A lone tryptophan, with a broad ring and an NH able to donate a hydrogen bond, stood out in a mostly helical, largely hydrophobic site on the target, the Altered inheritance of mitochondria protein 19-like protein from Smittium culicis.

The target's sequence: MTDSNSDTAKTNNLARNDVVAAPQTATSSSSNSKWDTVLKRLDSASTSPYPSIFLSAIHIASIPFSLGGKYPGFPSFLQCAGFAFVFAGGSMALKDDQKLNGTGIITAWSMTWLFFNARKSLKSRRFGPTLLFASVSSIGTLYSQKYIRMQME

The starting design, a 66-residue minibinder: HLSPEEQERKRRIVLAFRAFANGFLKILADGRIAELREAGAPQADVEAVKSTAAFIHNFYASFKPP

Co-folded model of the target and the binder:
Amino acid sequence: MTDSNSDTAKTNNLARNDVVAAPQTATSSSSNSKWDTVLKRLDSASTSPYPSIFLSAIHIASIPFSLGGKYPGFPSFLQCAGFAFVFAGGSMALKDDQKLNGTGIITAWSMTWLFFNARKSLKSRRFGPTLLFASVSSIGTLYSQKYIRMQME
Amino acid sequence: HLSPEEQERKRRIVLAFRAFANGFLKILADGRIAELREAGAPQADVEAVKSTAAFIHNFYASFKPP
Repeated sequence: MTDSNSDTAKTNNLARNDVVAAPQTATSSSSNSKWDTVLKRLDSASTSPYPSIFLSAIHIASIPFSLGGKYPGFPSFLQCAGFAFVFAGGSMALKDDQKLNGTGIITAWSMTWLFFNARKSLKSRRFGPTLLFASVSSIGTLYSQKYIRMQME
Repeated sequence: HLSPEEQERKRRIVLAFRAFANGFLKILADGRIAELREAGAPQADVEAVKSTAAFIHNFYASFKPP
């Protein structure tokens, strides 16, 4: 006679992984963590001086093309040098932990660049000026969204 | 920390940068206006350039030195 009900009634799963008590502070944010990761990367990039340094560097790299006169659509030498300087200034403000001023500087000069150069760059139908336009517009948008969000705080 | 020299240096840098930025903006705007006038463009185009430059200048004027 084989009564086998003895193995099924164990309800003593120890409610004791007391280590678990710490995780409850993290559960409230776990459902948002994917968007929080994207926002953290966006926020880090928009307060980092490195995208502005890149803008400065590509303007410096554009100087030989602006001087040659063979590549229409590039900003003039004066513009390349001037914009390289102001984007470097914006990056220095960000390195100096002046996030509002730094993002504002980069935003204003990106808008200025687009006002004076966007039509020329797009009408050139050349890879170099179009790349410059794409870089200024994308990085300028990055910093402008952060600048606007800080103004709304 | 008390660093009045460091504060003054940063204030001078910000003011110098703002002065350069305004000068650069003026050169850009004046050059564009001269091109428009030489091409015989209507006064409305010249005023659009002036309005844009004034907007950008006022945007920079909102930055306070430290």

Nothing was measured in a lab: every structure was computed, and every effect was judged from the modelled interface. Each step made one substitution in the binder and was compared with the running best.

F63M, in the loop after the binder's second helix, was predicted to bind about as well as the start and was not kept. It traded an aromatic ring for a flexible thioether, but neither design could be placed reliably on the target, so there were no contacts to compare.

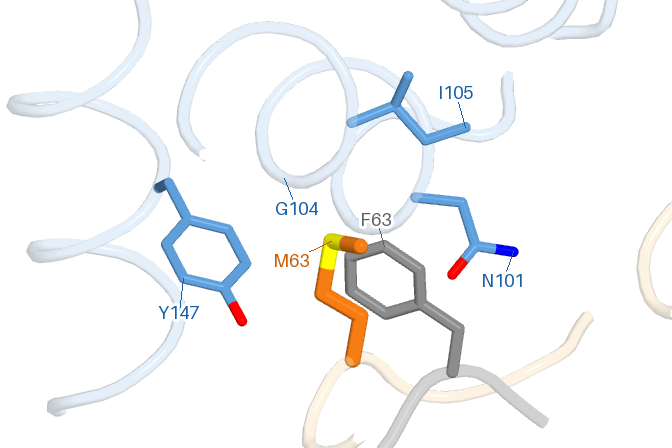
F63M is shown with target N101, G104, I105 and Y147, with the old side chain in gray, the new one in orange and the target's residues in blue. Throughout, dashed lines are the polar contacts of just the one model drawn; only those that persist from model to model count as bonds in the text.

With L28F, in the first helix, the design was predicted to bind worse, so leucine stayed. Phenylalanine is bulkier and more rigid, but without a dependable binding mode the cause remained unclear.

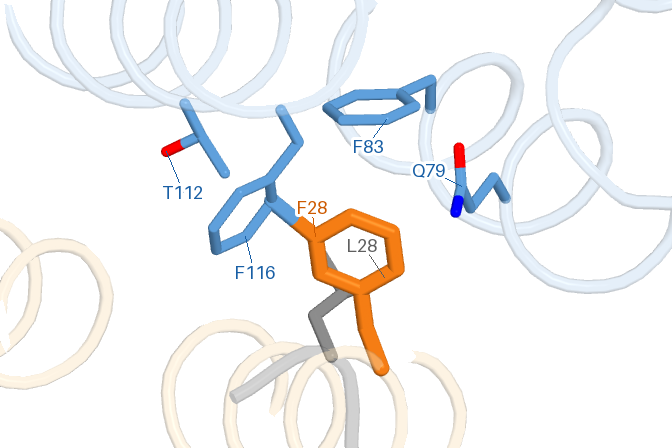
L28F is shown with target Q79, F83, T112 and F116.

R32W, further along that helix, was also predicted to bind worse and was dropped. A flexible, positive side chain became a large aromatic one, and the binder's placement was again too uncertain to explain the result.

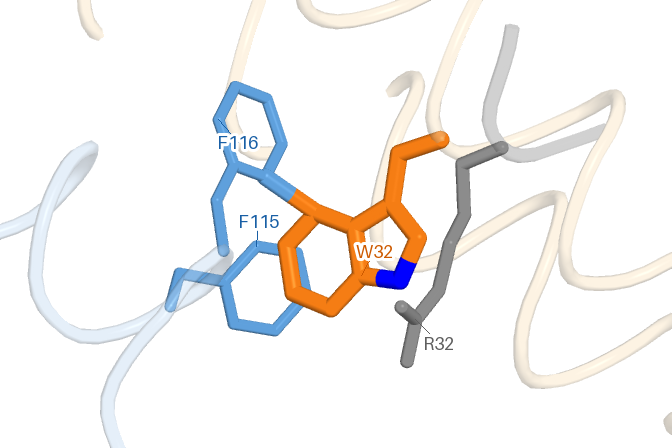
R32W is shown with target F115 and F116.

I56L, in the second helix, left predicted binding about the same. Moving the side chain's branch point did not settle the binder on the target, and the start remained the running best.

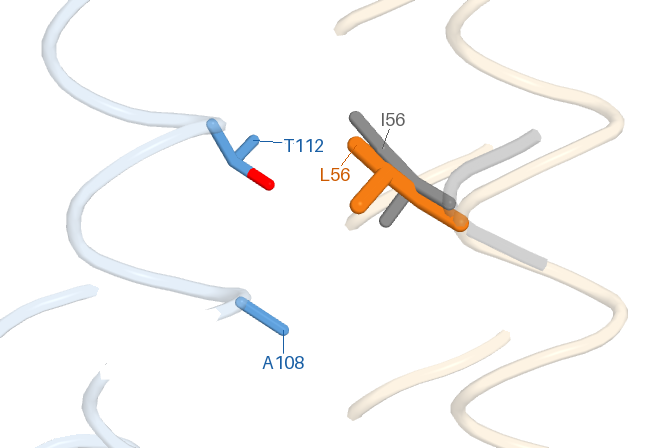
I56L is shown with target A108 and T112.

Back in the loop, F63L made no real difference to predicted binding and was set aside. Like methionine, leucine kept the position hydrophobic without a ring, and the complex stayed poorly defined.

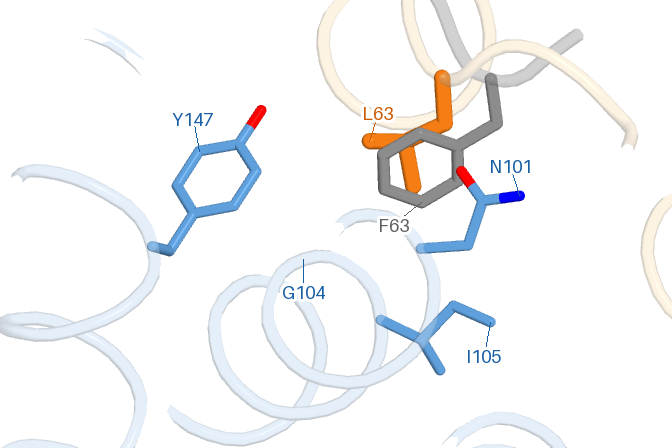
F63L is shown with target N101, G104, I105 and Y147.

The I56V variant was predicted to bind much like the start and did not replace it. Valine is one carbon smaller, but with the binder's position still in doubt, the tie said little about the ideal size here.

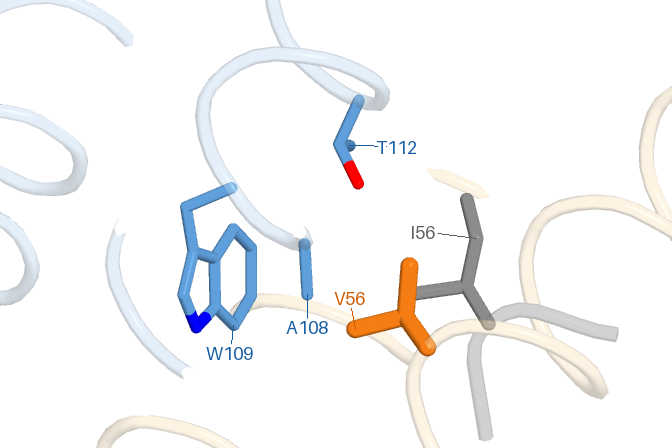
I56V is shown with target A108, W109 and T112.

A21E, in the first helix, was predicted to bind better and became the running best. The binder now took up a well-defined position, with its E21 lying against target W109 and hydrogen bonding to it. A carboxylate can accept a bond from the indole NH, as alanine's methyl cannot, and this directional contact probably helped orient the binder on an otherwise greasy surface.

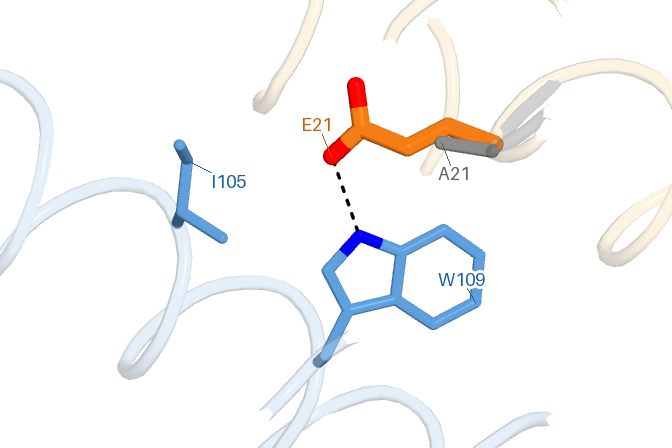
A21E is shown with target I105 and W109.

Adding Y60I, in the second helix, gave a design predicted to bind better, and it was carried forward. Tyrosine had rested against target W109, whereas isoleucine met both W109 and A108, although binder I27 lost its packing against target L78. A compact, branched side chain may have fitted more closely beside the target's small alanine.

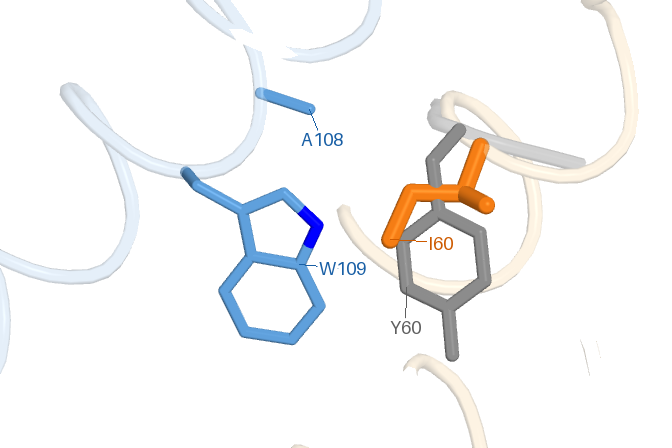
Y60I is shown with target A108 and W109.

P66S, at the binder's C-terminus, left predicted binding essentially unchanged and was not adopted. Proline and serine each only grazed target Q98 and N101, suggesting that little depended on this position.

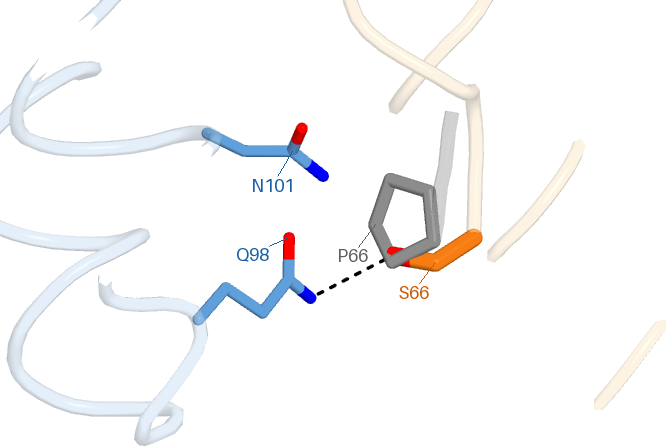
P66S is shown with target Q98 and N101.

I60W was predicted to bind far worse, so isoleucine stayed. Tryptophan still met target A108 and W109, so the contact partners alone did not explain the drop. Since tyrosine had also fared worse than isoleucine, this spot seemed poorly suited to large aromatic rings.

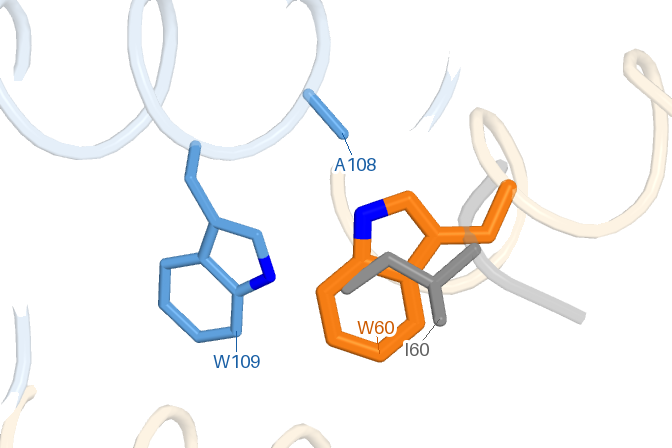
I60W is shown with target A108 and W109.

When R32W was tried again, now alongside A21E/Y60I, the design was predicted to bind far worse and was discarded. Both side chains lay against target F116, but binder V49 lost its contact with target F115 while binder I27 regained target L78. The rigid indole may have shifted the binder unfavorably, and removing the charge may also have mattered.

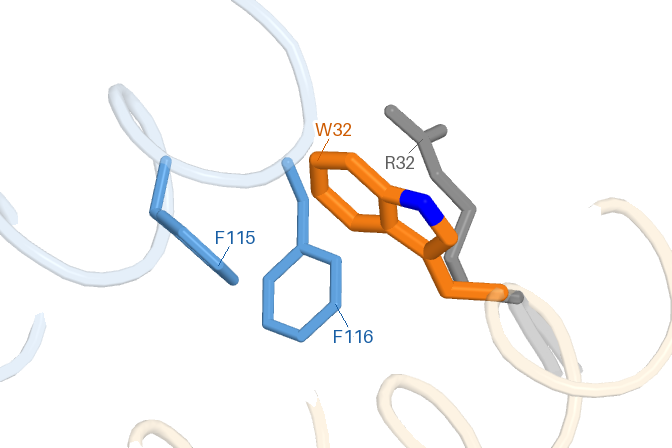
R32W is shown with target F115 and F116.

K10R, early in the first helix, was predicted to bind about equally well and was not kept. Lysine had only brushed target D96, and arginine, despite sharing its positive charge, found no lasting partner on the target.

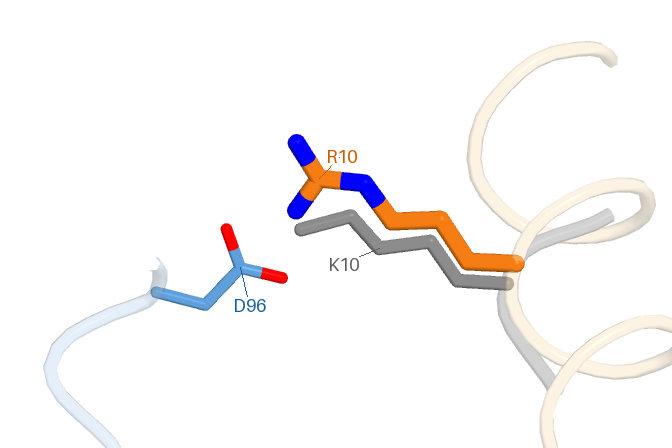
K10R is shown with target D96.

Predicted binding also held level with K10N, and lysine remained. The shorter, neutral asparagine made no consistent target contact, so the faint approach to target D96 apparently contributed little in this design.

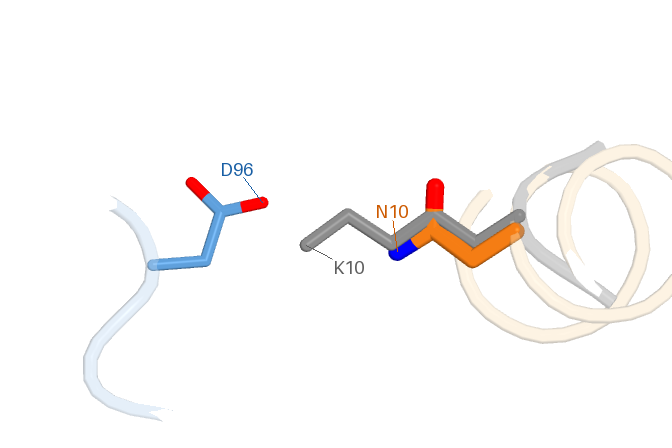
K10N is shown with target D96.

The loop substitution F63W was predicted to bind worse and was dropped. Phenylalanine had nestled among target G104, I105, A108 and Y147; tryptophan kept only I105 of these and picked up N101. Binder I60 also lost target A108, though binder I27 gained target L78. The larger ring probably could not occupy the same shallow hollow. The earlier ties with methionine and leucine came before the binder had a defined position, so they did not test this fit.

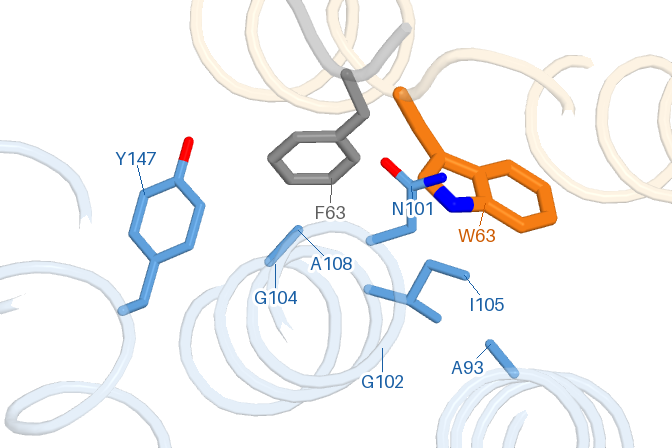
F63W is shown with target residues including N101, G104, I105, A108 and Y147.

F24T, in the first helix, produced a design predicted to bind far worse, and phenylalanine was retained. Its ring had spanned target Q79, G82, F83 and W109, while threonine reached only W109. Binder F20 also lost target V86, and binder V49 lost target F115. A glycine leaves room on a helix surface for a flat ring, and vacating that space likely loosened the wider interface.

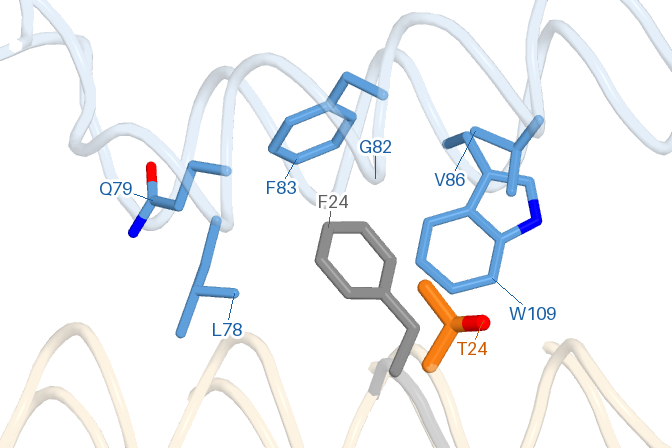
F24T is shown with target L78, Q79, G82, F83, V86 and W109.

T52F, in the second helix, was predicted to bind far better and became the running best. Threonine had contacted only target F115, but phenylalanine reached M111, T112, F115 and F116. Binder F55 gained target M111, binder I56 moved from target T112 to M111, and binder K10 formed a salt bridge with target D96. The ring plausibly covered a hydrophobic patch that the small, polar threonine had left underfilled, helping the whole binder settle.

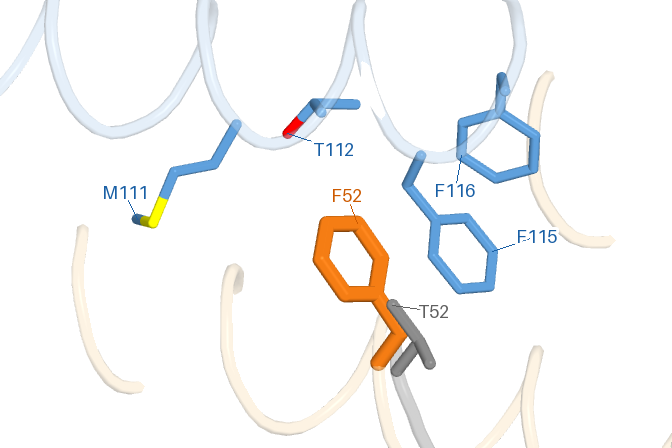
T52F is shown with target M111, T112, F115 and F116.

With E21D, the binder was predicted to bind far worse, so glutamate stayed. Aspartate kept the charge and still touched target W109, but the hydrogen bond disappeared. Being one methylene shorter, it probably could not bring its carboxylate to the indole NH, consistent with alanine also faring worse than glutamate.

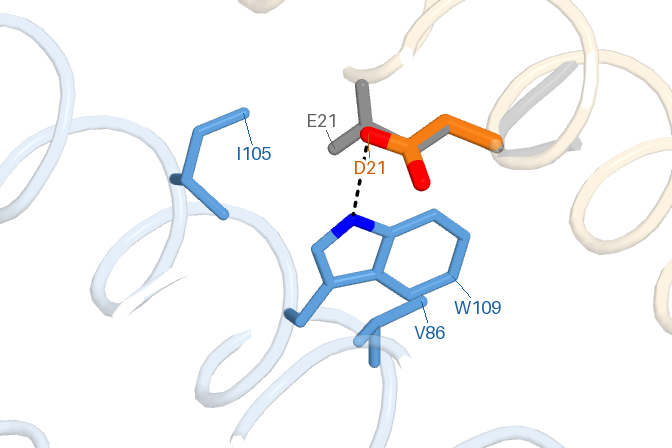
E21D is shown with target V86, I105 and W109.

I27M, in the first helix, was predicted to bind about the same and was not taken up. Methionine sat against target L78, which isoleucine had only skimmed, but the fuller contact brought no evident benefit.

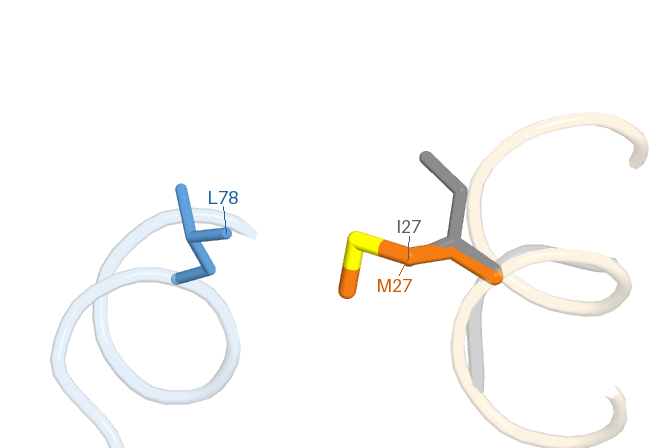
I27M is shown with target L78.

The best design overall carried A21E/T52F/Y60I. It had a confidently modelled interface and was predicted to bind far better than the start.

Its sequence: HLSPEEQERKRRIVLAFRAFENGFLKILADGRIAELREAGAPQADVEAVKSFAAFIHNFIASFKPP

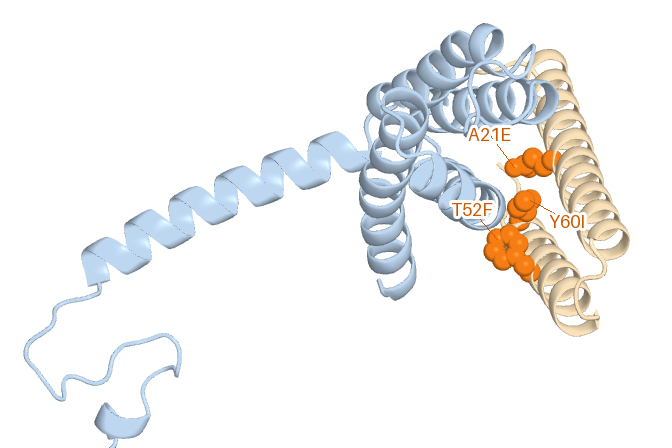
The whole final complex is shown with the target in pale blue, the binder in pale orange and the side chains of A21E/T52F/Y60I as orange spheres.

For this target, the predictions favored a broad hydrophobic face with a precisely placed polar contact. Around target W109, that meant a hydrogen-bond acceptor with glutamate's reach at binder position 21 and a compact aliphatic side chain at 60. Phenylalanine was favored at binder position 24, over target G82 and F83; at 52, against target M111, T112, F115 and F116; and at 63, beside target G104, I105 and Y147.

Binder F17, F20, L25, L28, V49, F55, I56 and F59 completed the modelled hydrophobic face, though they were either untested or varied only before the binder had a defined position. At the edges, binder R32 hydrogen bonded to the backbone of target F116, the backbone of binder K64 bonded to target N101, and binder K10 paired with target D96. Binder positions 27 and 66 tolerated the substitutions tried, as did 10 before its salt bridge formed. The predictions argued against shortening the binder's side chain at 21, giving up the ring at 24, placing tryptophan at 32, 60 or 63 and, on less certain evidence, putting phenylalanine at 28. They favored added bulk only where the target appeared to have room for it.